Researcher: A tyrosine on a helix of the bacterial cell division protein BolA marks the site for this nanobody, numbered here sequentially like its target.

The target sequence is: MQVENVKALIDQAIAGCDVEVTIDGSHVHLIVVSKAFEGLNAVKRQQLVYGALNDVIASGEIHAVHMKTYTPAERPSQA

The starting nanobody is: QVQLVESGGGSVQAGGSLRLSCAASGYTSNINLMAWFRQAPGKGDERVAVINLFNGITNYADSVKGRFTISQDNAKNTVYLQMNSLKPEDTALYYCASISVLPSGEFEHNWGQGTQVTVSS

Co-folded model of the target and the binder:
Amino acid sequence: MQVENVKALIDQAIAGCDVEVTIDGSHVHLIVVSKAFEGLNAVKRQQLVYGALNDVIASGEIHAVHMKTYTPAERPSQA
Amino acid sequence: QVQLVESGGGSVQAGGSLRLSCAASGYTSNINLMAWFRQAPGKGDERVAVINLFNGITNYADSVKGRFTISQDNAKNTVYLQMNSLKPEDTALYYCASISVLPSGEFEHNWGQGTQVTVSS
């Protein structure tokens, strides 16, 4: 499983997102920023991200996903 | 531990239909996804259909789109695979999987033993 593949899955499923992917073995770490998260609580955002990855989760290619999800307004500023 | 039991397999002529069932029991509260896979003789496993039990989002292999439908009934943790317009190429051992999400964010997979589907021309 490669960073580019995970990023492509997220980009395809969640329109207009900025995604940062880090892979540690079979664990995937995501930072996802998208307007699609507006009005969604943390669980609903998580399921939207899982929706992009359902196939690779089901196949066992990914053993864990750790995510931070933001709307553009919530995006942490850089110091 | 989750136990998965498939049923509904059998023999049918090409163009026919079958409906498979997969019942999950045991520790089922954390199941997030259920899926159908198939294995034809001499071939690797093919992921046929996936359903997210919380939001109902489904995914299908291109080879079955428009012909197969994954669904869940009113009883959570039971899923079906409706297989229409069956072809000899659909002959395989069909088995289901459940995917639980642990508090750590890790996934736990469980597999059924499978049910045989044979499509004759």

Modeller: All the structures and binding outcomes here are computed predictions, with nothing measured in an assay. That tyrosine is target Y50. The binder's CDR1 and CDR2 loops lie along its helix, while CDR3 reaches a neighbouring loop and strand.

Researcher: The first candidate is V50->S/G105->L. Binder V50, in CDR2, touches target A58, and G105, in CDR3, makes a backbone hydrogen bond with target V65. Is predicted binding tightened or loosened?

Modeller: Seemingly neither, so the starting design stays. The serine finds no steady partner, the leucine meets target H66, and binder L33 loses target I57. Gains and losses may cancel.

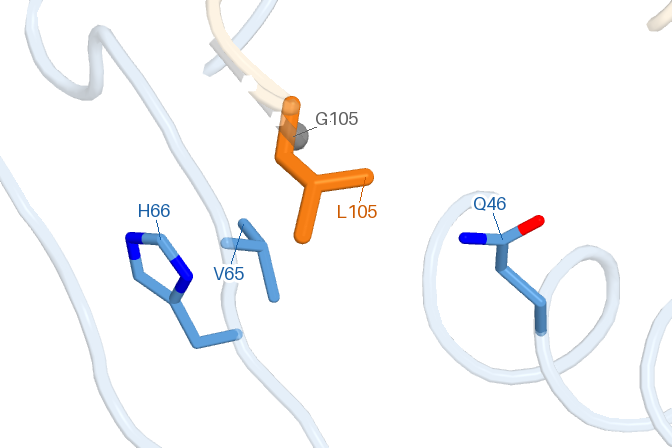
G105->L beside target Q46, V65 and H66, with the old side chain gray, the new one orange and target residues blue. In every panel, a dashed line is a polar contact in that particular model; the discussion ignores those that don't recur across predictions.

Researcher: F107, in CDR3, nestles among target Y50, I57, I62, H63, A64 and V65, pairing its backbone with H63. Does F107->Y make the modelled association less stable?

Modeller: Yes, less stable, and no reliable pose emerges. The added hydroxyl probably suits this largely nonpolar pocket poorly.

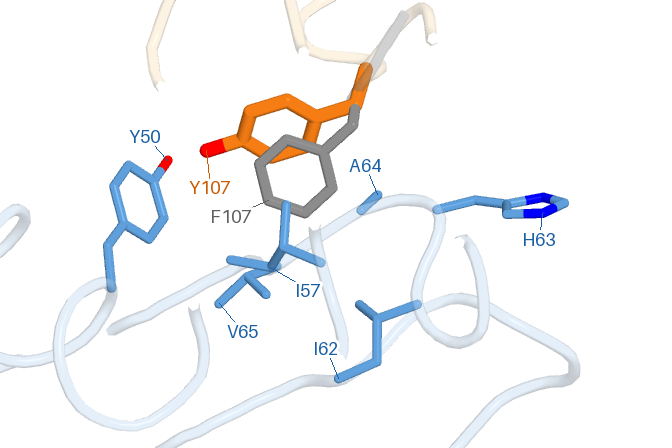
F107->Y laid onto the earlier pose, among target Y50, I57, I62 and V65.

Researcher: Binder V50 touches target A58, and V101, in CDR3, touches target Y50. Should V50->A/V101->R bind worse than the best design so far?

Modeller: Yes, it is predicted to be worse, and its placement is uncertain. Trimming one nonpolar contact or bringing a charge to the other could be responsible.

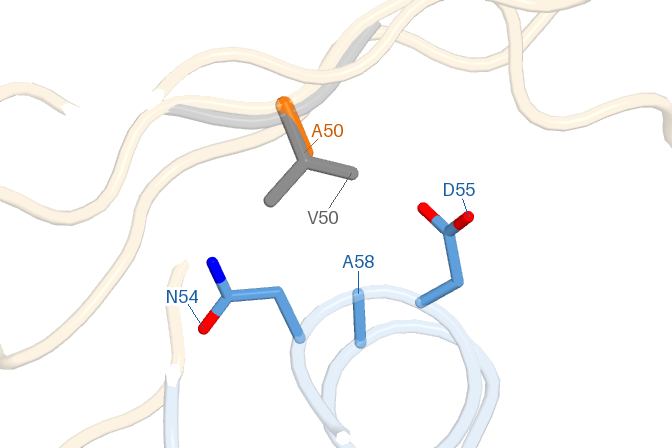
V50->A laid onto the earlier pose, near target N54, D55 and A58.

Researcher: N32, in CDR1, hydrogen-bonds to target Q47 and touches target Y50, while G105 has its backbone bond to target V65. Does N32->V/G105->Y tighten or loosen predicted binding?

Modeller: Tightened, by the look of it, and both substitutions are carried forward. The valine keeps target Y50 without the hydrogen bond, and the tyrosine rests against target H66. Added nonpolar contact may help, but neither substitution can take sole credit.

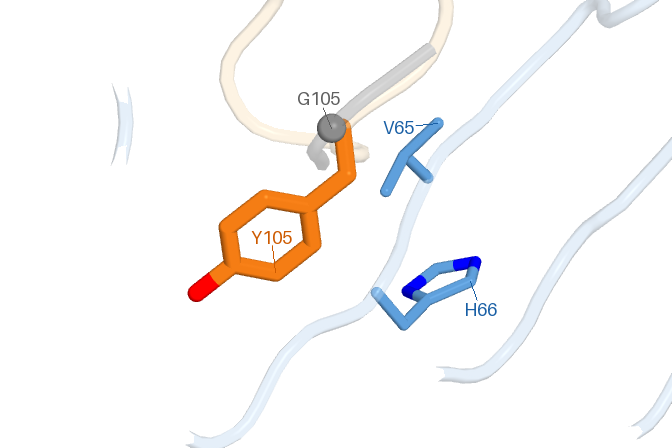
G105->Y beside target V65 and H66.

Researcher: Binder F107 still fills the pocket between target Y50, I57 and the I62 to V65 stretch. Does F107->I destabilize the modelled complex?

Modeller: Yes, greatly, leaving no trustworthy pose. Isoleucine is nonpolar too, but its smaller, branched shape probably cannot replace a flat ring.

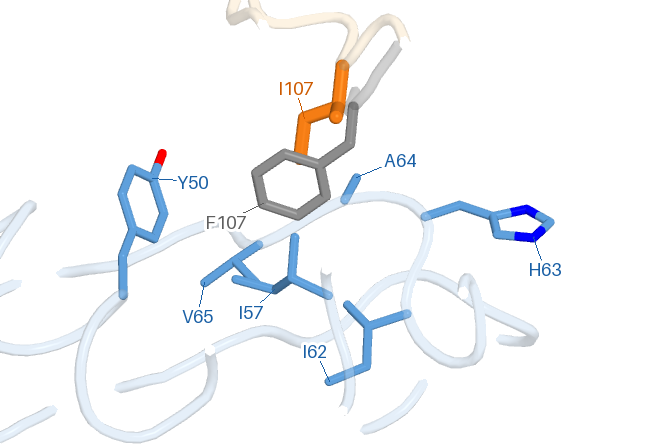
F107->I laid onto the earlier pose, among target Y50, I57, I62 and V65.

Researcher: Binder V50 now touches target N54 and A58, and F107 occupies the same pocket. Should V50->I/F107->L bind worse?

Modeller: Yes, far worse in the prediction, with no dependable placement. Losing the ring is the likelier cause, given the isoleucine result at 107, though the substitution at 50 may contribute.

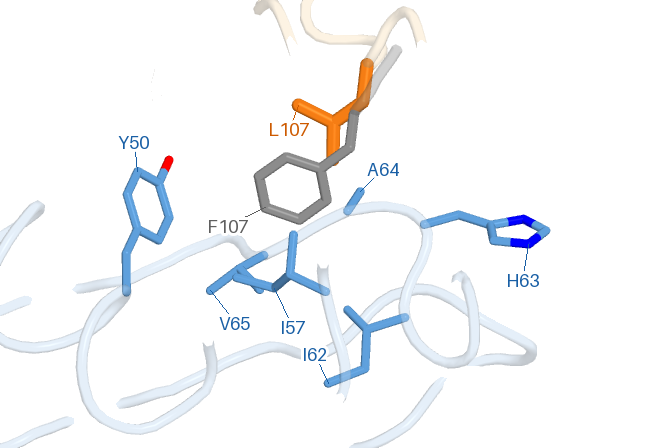
F107->L laid onto the earlier pose, among target Y50, I57, I62 and V65.

Researcher: The binder's own I57, in CDR2, touches target G51 and bonds through its backbone to target N54. Binder Y105 lies against target H66. Is binding tightened or loosened with I57->L/Y105->G?

Modeller: Much loosened, the prediction suggests, and the pose is unresolved. Glycine gives up the ring against H66, but the starting design also has glycine there, so the leucine may share the blame.

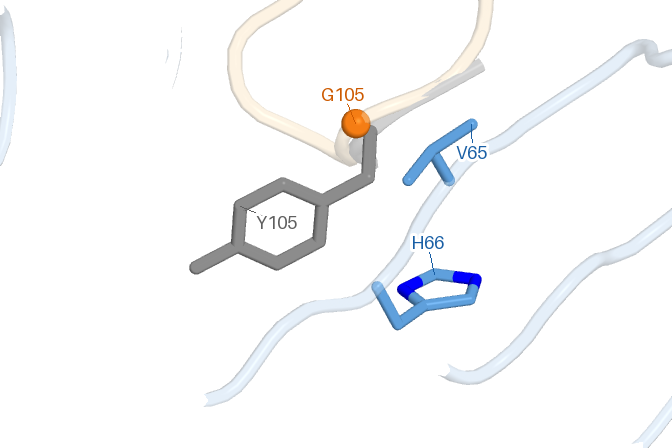
Y105->G beside target V65 and H66.

Researcher: N52, in CDR2, now only grazes target Q47, Y50, G51 and N54. Does N52->Q make the association less stable?

Modeller: Yes, it is predicted to be much less stable, without a credible pose. Such light contacts do not explain this, although the longer side chain may lack room against the helix.

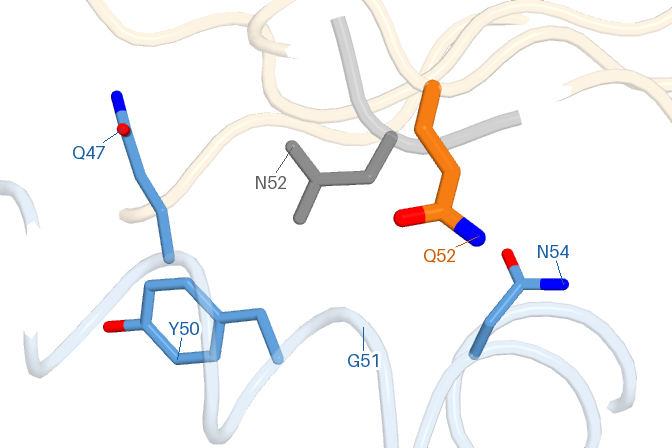
N52->Q near target Q47, Y50, G51 and N54.

Researcher: N55, also in CDR2, hydrogen-bonds to the backbone of target Q47. Should N55->V bind worse than the best design so far?

Modeller: No, it is predicted to bind far better, and it is kept. The valine sits against target Q47 and L48. Covering that leucine and the glutamine's carbon chain is probably worth more than a hydrogen bond that water can also supply.

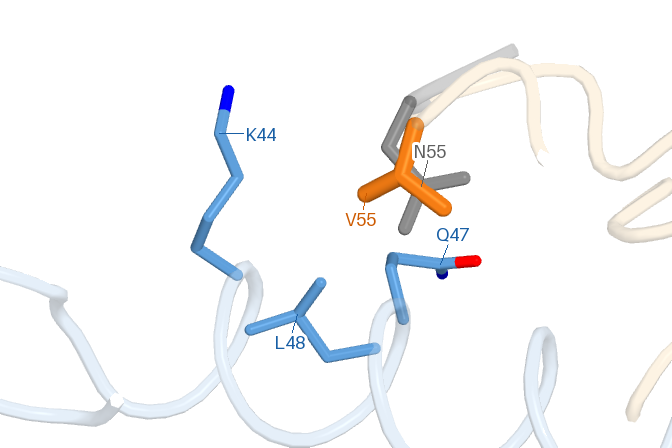
N55->V beside target K44, Q47 and L48.

Researcher: I99, in CDR3, touches target A58. With I99->L, is modelled binding tightened or loosened?

Modeller: Sharply loosened, it appears, with no convincing pose. The two side chains are isomers, so their branching probably matters, either against A58 or in supporting the binder's loop.

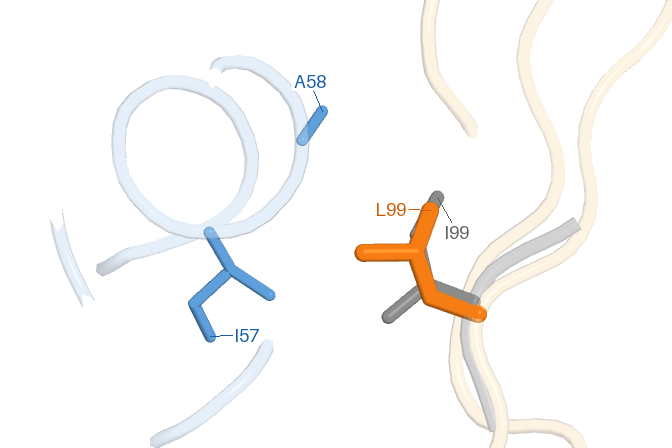
I99->L near target I57 and A58.

Researcher: L33, in CDR1, touches target N54 and I57, and binder V50 touches that N54 too. Does L33->N/V50->M make the predicted association less stable?

Modeller: Yes, much less. The methionine reaches target A58, binder N33 and N52 hydrogen-bond to target N54, and binder F54 gains target Y50. However, N52 loses its bonds to target Q47, and framework R47 loses its salt bridge with target D55. The new contacts apparently cannot repay those losses.

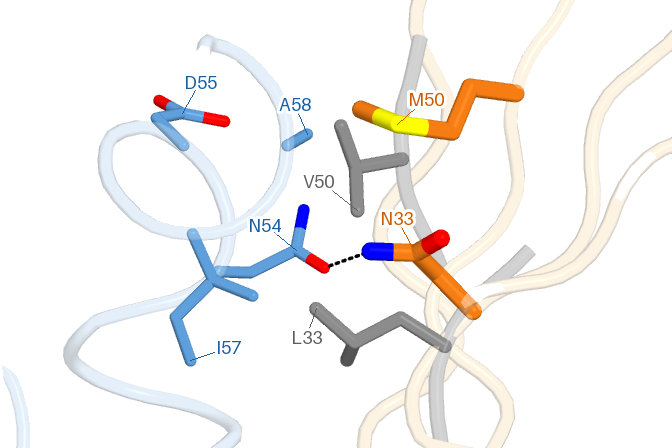
V50->M/L33->N near target N54, D55, I57 and A58.

Researcher: With binder V50 against target N54 and I99 against target A58, should V50->L/I99->T bind worse?

Modeller: Yes, the prediction is far worse. The leucine keeps N54, but the threonine only brushes target I57. Binder V55 loses target L48, and binder I57 and N59 lose their hydrogen bonds to target N54, suggesting that CDR2 sits less snugly.

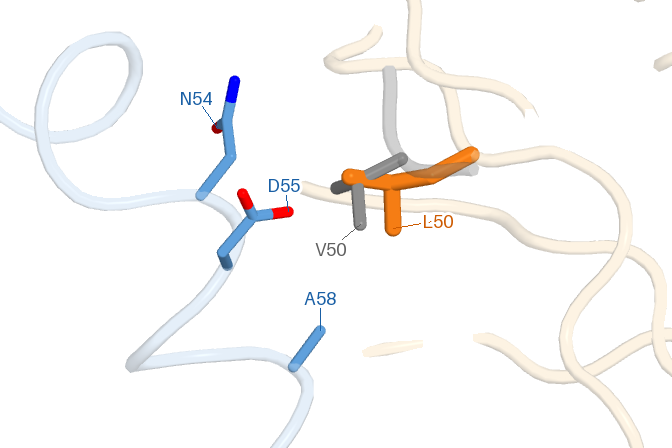
V50->L near target N54, D55 and A58.

Researcher: T58, in CDR2, skims target N54, and E106, in CDR3, rests on target H27 and A64. Does T58->Q/E106->Q tighten or loosen predicted binding?

Modeller: Seemingly neither, so it is not adopted. Both glutamines keep the old contacts, which suggests that the charge at 106 is dispensable.

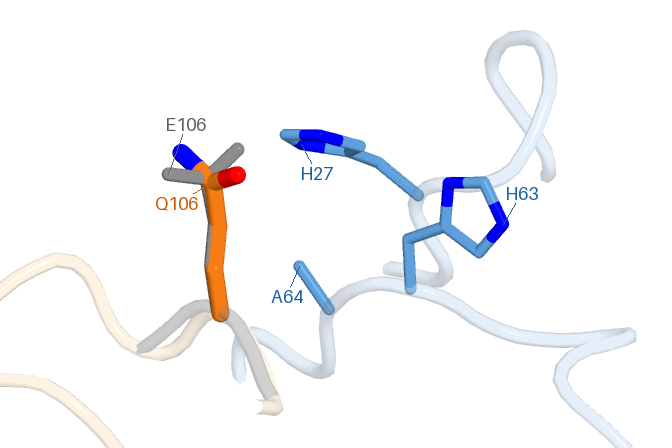
E106->Q near target H27, H63 and A64.

Researcher: Binder I99 touches target A58, and E106 touches target H27 and A64. Does I99->F/E106->D destabilize the modelled complex?

Modeller: Yes, severely. The phenylalanine contacts target I57 and A58, while the shorter aspartate hardly reaches its neighbours. Binder F107 loses target I62, and H109 loses its hydrogen bonds to the backbone of target I57 and A58. Extra bulk at 99, lost reach at 106, or both may unsettle CDR3.

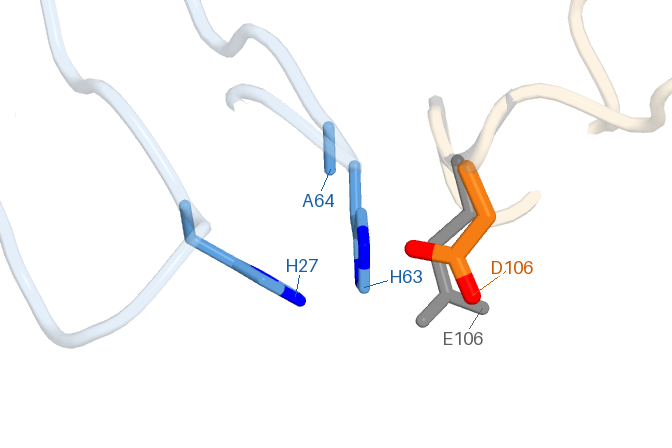
E106->D near target H27, H63 and A64.

Researcher: In CDR2, I51 grazes target N54, while I57 touches target G51 and has its backbone bond to N54. Should I51->M/I57->M bind worse than the best design so far?

Modeller: No, it is expected to bind better, and both are carried forward. M51 still only grazes N54. M57 keeps the backbone bond and spreads across target L48, G51 and A52. A flexible nonpolar chain plausibly suits that shallow surface, though its effect is not isolated.

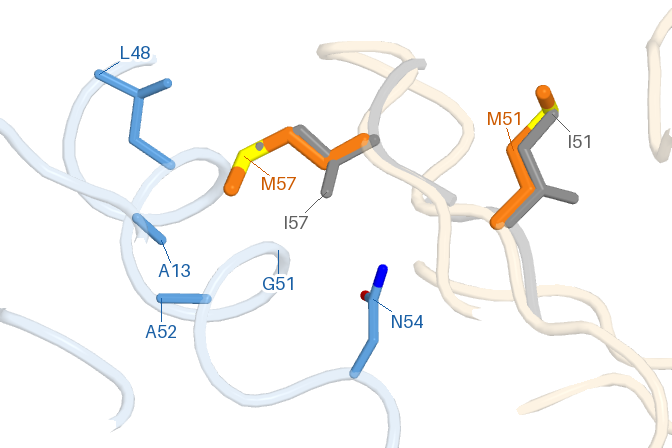
I57->M/I51->M near target A13, L48, G51, A52 and N54.

Researcher: Binder L33 covers target N54 and I57, and Y105 meets target H66. With L33->S/Y105->T, is predicted binding tightened or loosened?

Modeller: Greatly loosened, by the look of it, and no pose is well supported. Both replacements are smaller and polar, so lost packing at either position is a plausible cause.

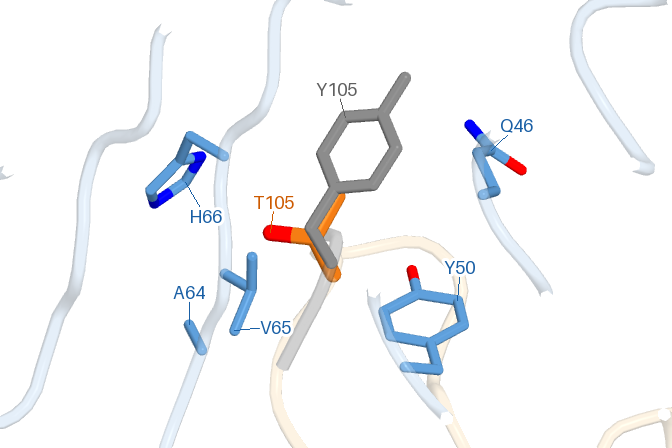
Y105->T near target Q46, Y50, A64, V65 and H66.

Researcher: Binder V32 touches target Q47 and Y50, and H109, in CDR3, hydrogen-bonds to the backbone of target I57 and A58. Does V32->L/H109->Y make the association less stable?

Modeller: Yes, far less stable in the prediction. The leucine keeps only Y50. The tyrosine bonds to the backbone of target I57 and I62 and touches I57 and G60. Meanwhile framework F37 loses target A58, and binder N52 loses target G51 and its bond to the Q47 backbone. The larger side chains may shift the binder off its seat.

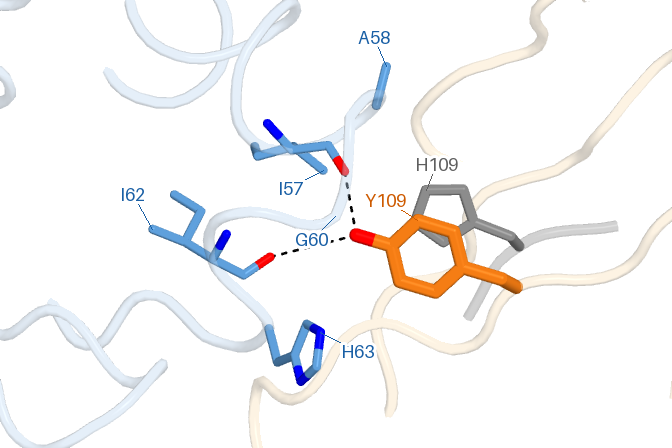
H109->Y near target I57, A58, G60, I62 and H63.

Researcher: Which design comes out best overall?

Modeller: The one carrying N32->V/I51->M/N55->V/I57->M/G105->Y. It is predicted to bind far better than the start, with a confidently modelled interface.

Its sequence is: QVQLVESGGGSVQAGGSLRLSCAASGYTSNIVLMAWFRQAPGKGDERVAVMNLFVGMTNYADSVKGRFTISQDNAKNTVYLQMNSLKPEDTALYYCASISVLPSYEFEHNWGQGTQVTVSS

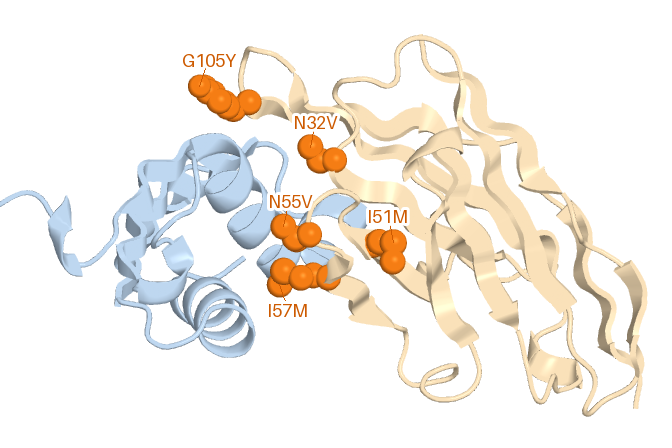
The final complex, with the target pale blue, the binder pale orange and side chains that differ from the start as orange spheres.

Researcher: What does this target want from a binder?

Modeller: The predictions favor phenylalanine at binder 107, in the pocket beside target Y50, and nonpolar cover for the helix around target L48. Valine at 55 is the clearest gain, and methionine at 57 probably extends that cover. Valine at 32 and tyrosine at 105 are favored as a pair.

They also favor keeping binder L33 and I99 against the far end of the helix, along with the polar anchors: R47 to target D55, N52 to target Q47, N59 to target N54, and H109 to the target's backbone. At 106, reach seems to matter more than charge.

Avoid even conservative substitutions at binder 52, 99 and 107. Larger residues at 50 and small polar ones at 33 also look risky, though they appear only alongside other changes. Above all, the predictions favor new contacts that leave the existing anchors in place.